Biochemist: A histidine sits just past the end of a hydrophobic strand on our target, a phage terminase large subunit C-terminal domain-containing protein from Bacillota. What does that site want from an 85-residue minibinder?

The target is: MVYSLCKYAERQGRKDVHDPTAFVALAVDQNEKKIYIFDELYQKGLSNQKIYERLAEKGYEKSTIIADSAEPKSIDELKRLGLRRIRGCSKGRDSVMHGIQFIQNYKIIIHPKCIHFIEEINNYVYAKDREGNTLNKPIDEFNHLMDAMRYAMEVFMEKRKARAVPSLY

The starting binder is: MSPLDRLLAEAARFLRRSGPRGRRILREAARRRRERPRRSKPIVIFDPSTPEGGIEFLEFLWFMADQRAGRELSEEEFLALLRRA

The two are predicted to dock like this:
């Protein structure tokens, strides 16, 4: 199954007031293993009212939007404002690295206007310890739009056909 | 205006400025859609001002138009969308 998703991940919280609003619009072709990145909103200091206005102006008001489930009050407010199909991601189902590994099976095709997305994907690397050893986790920088993409892609990690008959093994 | 309609308008402007080159880009996008060739790079910037970026952009828009329509559009049907944009 394939559908067009307008994804949004906001890390606006009590402890992360300096984090930007990070929204990415993406479409997934699961058969050809392609992720199309065709729009973004990346800006600090946006209220939920302003976020709604910007996304409605871009035409995403009726779109499915997957948001950071750690922000349930923000999700509820954005829904009440007019983002009727916004919902939280399924955090805790899969590790961050499992989500990254899933995305690594895809070709990522990016509209040149998505300048913040391009900056993040070019700088998003494995973390290192103090001795320079590579850790099995990403850095804690350049990750706002990368997280947004990962949240959106969780939908496709779940979209498997039901097994119709018992397997031979 | 929907995101797809804005992107179709962008593609239409690009193709009008490209003249005969634009027709070759569209023909190649149609060929790739039929044949599904193996991709060569994990990350690509589709820039409609380059031949390869233009092909990727048209493949994307055709895919999006198919999803909106709930079926695969013919080349004639896709061209009609571009002309209206």
């Amino acid at each position: 199954m394939v559908y067009s998703l307008c994804k949004y991940a906001e890390r606006q919280g009590r402890k992360d007031v300096h984090d930007p609003t990070a929204f990415v619009a993406l479409a997934v072709d699961q058969n050809e293993k392609k992720i199309y990145i065709f729009d973004e909103l990346y800006q600090k200091g946006l209220s939920n009212q302003k976020i709604y206005e910007r996304l409605a102006e871009k035409g995403y008001e009726k779109s499915t939007i997957i948001a950071d489930s750690a922000e349930p009050k923000s999700i509820d407010e954005l829904k009440r404002l007019g983002l009727r199909r916004i919902r939280g991601c399924s955090k805790g189902r899969d590790s961050v690295m499992h989500g990254i590994q899933f995305i690594q099976n895809y070709k990522i095709i990016i509209h040149p206007k998505c300048i913040h997305f391009i900056e993040e994907i070019n700088n998003y690397v494995y973390a290192k310890d103090r001795e320079g050893n590579t850790l099995n986790k990403p850095i804690d920088e350049f990750n706002h739009l990368m997280d947004a993409m990962r949240y959106a892609m969780e939908v496709f990690m779940e979209k498997r056909k039901a097994r119709a008959v018992p397997s031979l093994y | 205006m929907s995101p797809l309609d804005r992107l179709l308008a962008e593609a239409a402007r690009f193709l009008r400025r490209s003249g005969p080159r634009g027709r070759r880009i569209l023909r190649e996008a149609a060929r790739r859609r039929r044949e599904r060739p193996r991709r060569s790079k994990p990350i690509v910037i589709f820039d409609p001002s380059t031949p390869e970026g233009g092909i990727e952009f048209l493949e994307f828009l055709w895919f999006m138009a198919d999803q909106r329509a709930g079926r695969e559009l013919s080349e004639e049907e896709f061209l009609a969308l571009l002309r209206r944009a």

Structural biologist: Every structure and binding outcome here is predicted, and none is measured. In the model, a binder strand pairs with target I108 and I110, the binder's third helix covers target Y36 and F38, and its first helix reaches that histidine, H111.

Biochemist: Each substitution goes into the running best binder, beginning with V44A. The valine rests on target K107 and I109, with backbone hydrogen bonds to I108 and I110.

Structural biologist: It is predicted to improve binding, so we carry it forward. Alanine keeps only the backbone bonds, while binder F46 gains target F38 and binder D47 gains target P112. Perhaps the neighbouring loop settles differently.

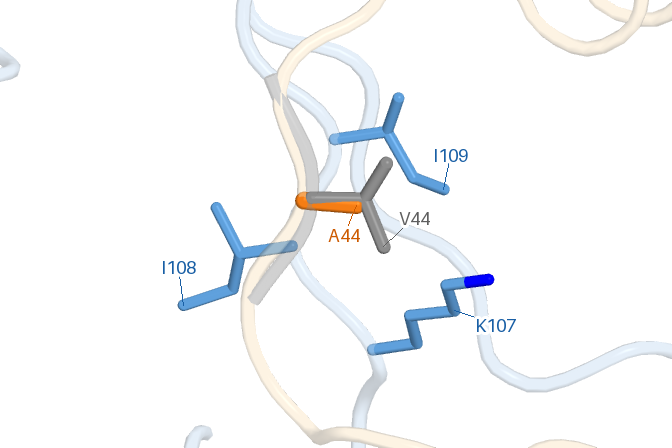
V44A, with the old side chain gray, the new one orange, and target K107, I108 and I109 blue. Only one of the repeated predictions is pictured each time, with dashes for its possible hydrogen bonds; the text goes by what most predictions agree on, which may be fewer bonds.

Biochemist: What about P51D, in the third helix? The proline has no lasting contact with the target.

Structural biologist: Predicted binding is essentially unchanged, and proline stays. Aspartate also makes no steady contact, and the shifts elsewhere seem to balance out.

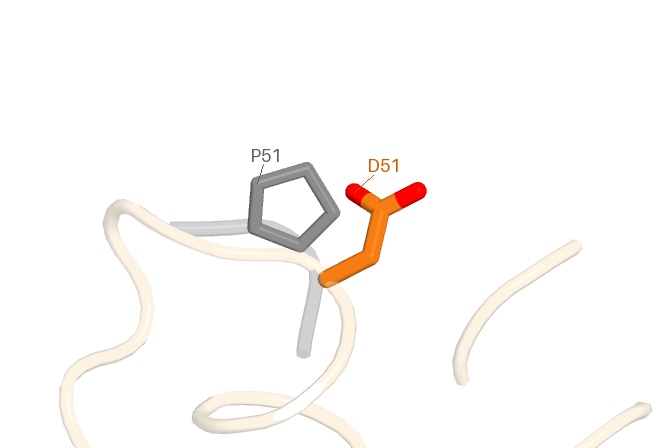
P51D, with no target residue near enough to draw.

Biochemist: In the first helix, E10 hydrogen-bonds to target H111. How does E10D fare?

Structural biologist: That step is predicted to impair binding. Aspartate keeps the charge but loses the bond, probably because it is one carbon shorter.

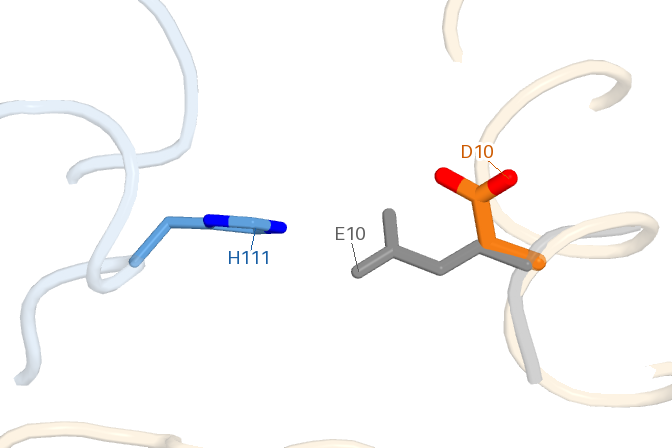
E10D beside target H111.

Biochemist: And E10A, replacing the same partner of H111?

Structural biologist: Alanine, too, is predicted to impair binding. The hydrogen bond goes, and binder L7 leaves target F38. Both results suggest a need for a polar group with enough reach, so glutamate stays.

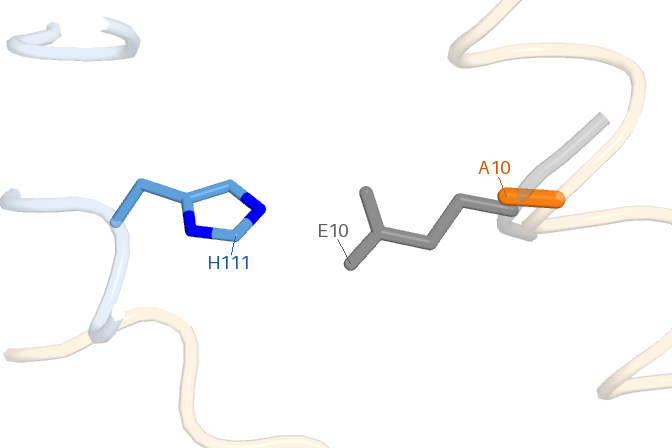
E10A beside target H111.

Biochemist: On the binder strand, I43 leans against target I121. What does I43F do?

Structural biologist: It is predicted to impair binding severely, even though phenylalanine touches target I108 and I110 as well as I121. The contacts don't explain the loss, though the ring may fit awkwardly between strand and helix.

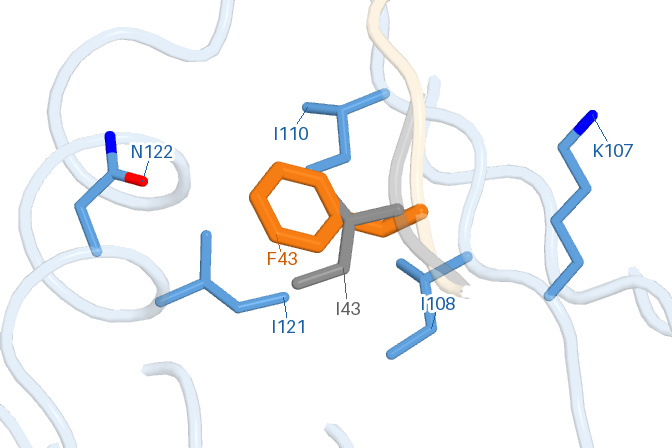
I43F among target I108, I110 and I121.

Biochemist: F63, in the third helix, lies on target V28, D29 and Y36. What happens with F63R?

Structural biologist: The prediction is for greatly impaired binding. Arginine gives up that packing and sits near target K34, while binder F46 and M64 both lose target F38. Lost hydrophobic cover and repulsion between positive charges probably both contribute.

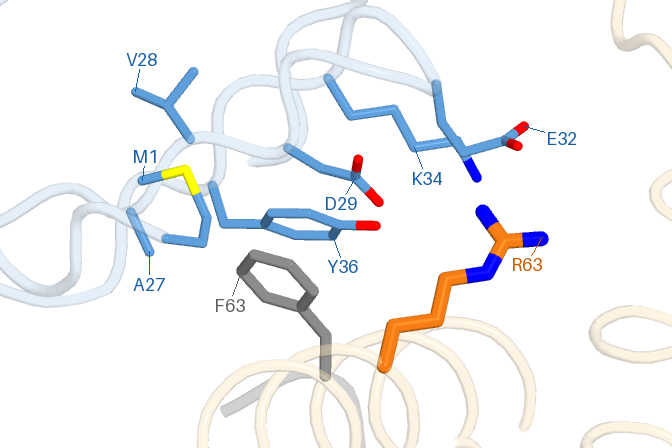
F63R with target V28, D29, K34 and Y36.

Biochemist: Just before the binder strand, P42 makes a backbone hydrogen bond with target I108. And P42I?

Structural biologist: This substitution is predicted to impair binding sharply. The bond survives, so the contacts offer no explanation. Proline's rigidity might prepare the backbone for pairing.

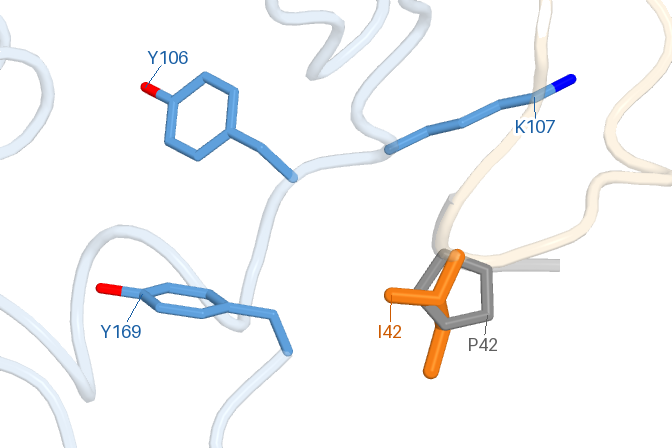
P42I near target Y106, K107 and Y169.

Biochemist: How about F60R? That third-helix ring sits against target Y36 and F38.

Structural biologist: It is predicted to impair binding heavily. The binder can no longer be placed with confidence, so I can't describe new contacts. A charged group presumably suits this aromatic patch poorly. The running best still carries only V44A.

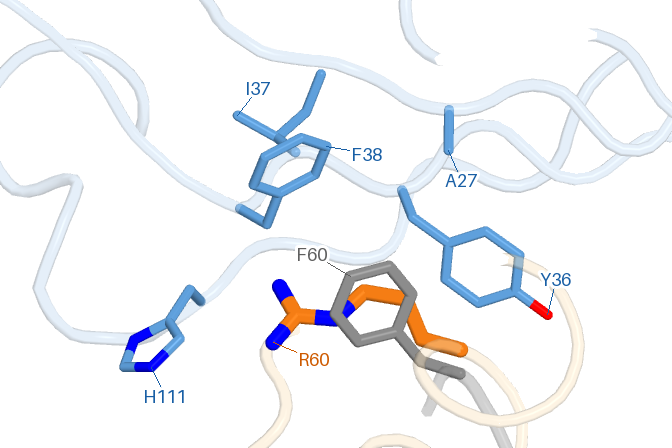
F60R with target Y36, F38 and H111.

Biochemist: Its neighbour L61 doesn't consistently touch the target. What comes of L61V?

Structural biologist: Valine is predicted to improve binding, making V44A/L61V the running best. It has no steady target contact either, and binder F46 loses target F38, so the interface gives no clear reason. The smaller side chain may alter the binder's own packing.

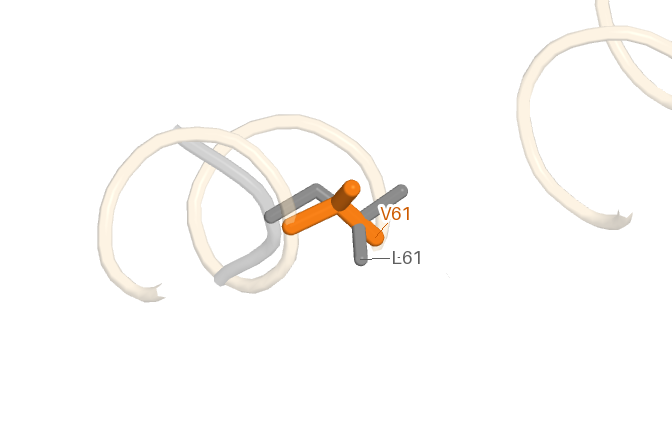
L61V, with no target residue within drawing range.

Biochemist: At the binder's tip, M1 only grazes target K58 and G59. What does M1T change?

Structural biologist: Predicted binding holds level, so methionine remains. Threonine grazes the same pair, and binder E56 picks up target I109 without evident benefit.

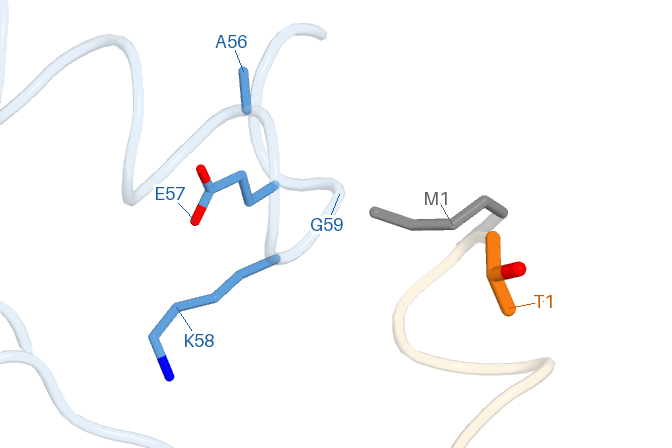
M1T near target K58 and G59.

Biochemist: Take F63I, again replacing the ring on target V28, D29 and Y36.

Structural biologist: That is predicted to impair binding greatly. Isoleucine touches target V2 instead, binder M64 loses target F38, and binder E56 loses its salt bridge to target K107. Taken with arginine, this suggests that the broad, flat ring matters beyond hydrophobicity alone.

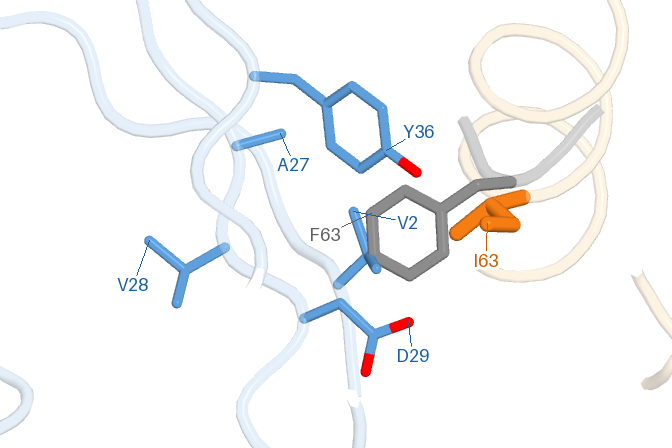
F63I with target V2, V28, D29 and Y36.

Biochemist: Binder A44 makes only backbone bonds, to target I108 and I110. What if A44V restores the valine?

Structural biologist: The step is predicted to leave binding about the same, and alanine is kept. Valine makes those bonds without regaining its original packing. Alanine's earlier advantage apparently depends on context, since L61V is now present.

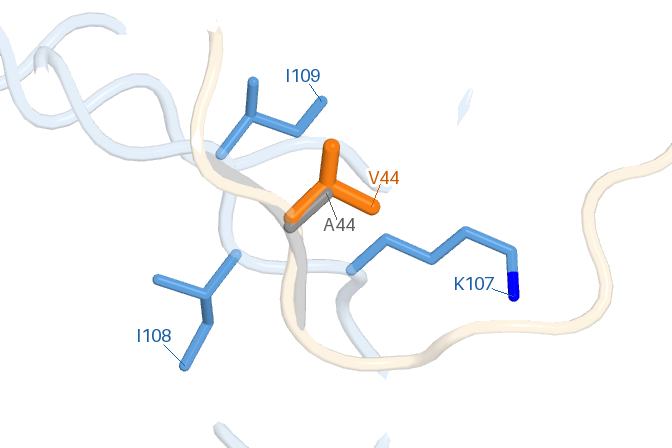
A44V alongside target K107, I108 and I109.

Biochemist: Next along the strand, I45 nestles against target I110, P112 and I118. How does I45Y do?

Structural biologist: Tyrosine is predicted to impair binding. It keeps I110 and I118 but loses P112, and new contacts by its binder neighbours don't compensate. As at position 43, a branched aliphatic side chain seems to fit better than a ring.

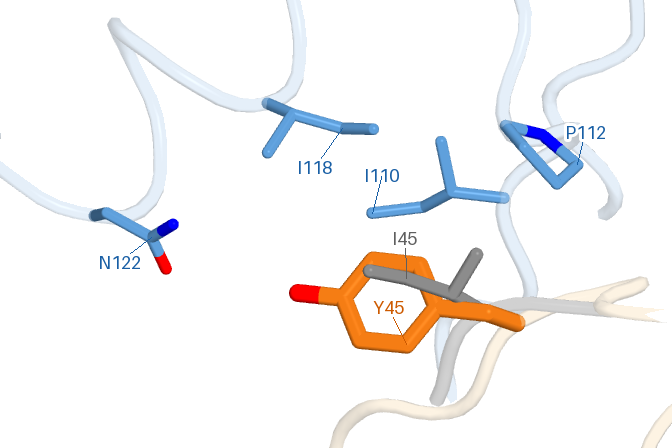
I45Y with target I110, P112 and I118.

Biochemist: In the following loop, F46 touches target I109, I110 and H111, with a backbone bond to I110. What about F46M?

Structural biologist: This one is predicted to improve binding, and it joins the running best. Methionine retains all of that and adds target F38, while binder E56 gains target I109. A flexible hydrophobic chain may follow this surface better than a rigid ring.

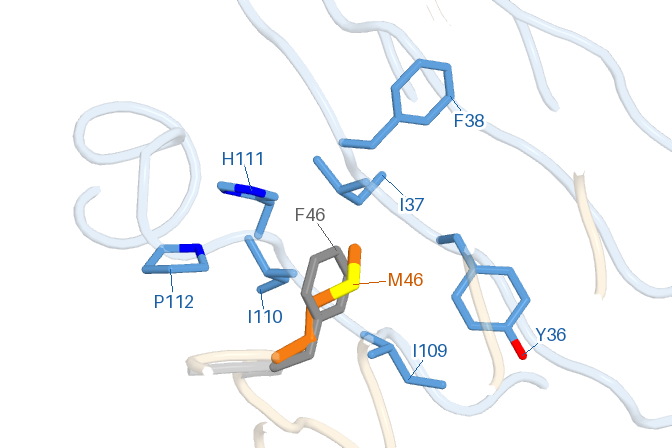
F46M among target F38, I109, I110 and H111.

Biochemist: And M46Q, replacing the methionine that rests on target F38, I109, I110 and H111?

Structural biologist: Glutamine is predicted to impair binding, so methionine stays. Only the I109 contact and the backbone bond persist. Binder D47 also loses target P112, and binder E56 loses I109. The two side chains are similar in length, so the polar amide is the likely problem.

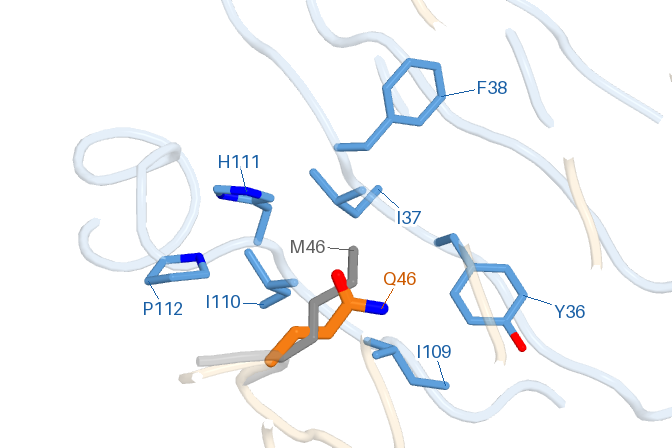
M46Q among target F38, I109, I110 and H111.

Biochemist: In the same loop, D47 lies against target P112. What does D47E do?

Structural biologist: No appreciable change in binding is predicted, and aspartate is retained. Glutamate also touches P112, so the extra length seems to add nothing.

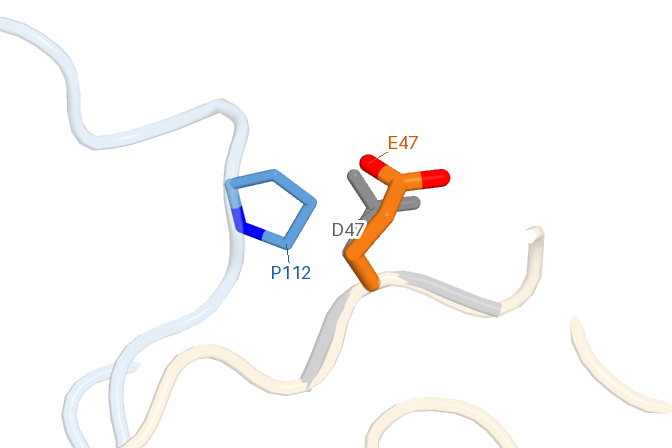
D47E beside target P112.

Biochemist: Which design comes out best overall?

Structural biologist: V44A/F46M/L61V, which is predicted to improve binding greatly over the start.

Its sequence is: MSPLDRLLAEAARFLRRSGPRGRRILREAARRRRERPRRSKPIAIMDPSTPEGGIEFLEFVWFMADQRAGRELSEEEFLALLRRA

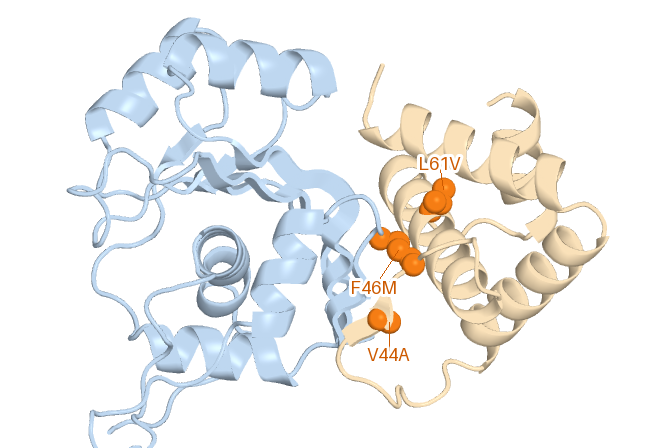
The final complex, with the target pale blue, the binder pale orange, and the side chains of V44A/F46M/L61V as orange spheres.

Biochemist: So what does this target want from a binder?

Structural biologist: The predictions favor backbone pairing from binder positions 42, 44 and 46 to target I108 and I110. Along that stretch they prefer proline at 42, isoleucines at 43 and 45, and a flexible hydrophobic methionine at 46. They also favor phenylalanines at 60 and 63 over the patch around target Y36, and a glutamate at 10 long enough to reach target H111.

Valine at binder position 61 appears to help indirectly, alanine at 44 helps only in some contexts, and the changes tried at 1, 47 and 51 matter little. The predictions argue against rings at 43 or 45, arginine at 60 or 63, isoleucine at 42 or 63, a polar amide at 46, and a shorter side chain at 10.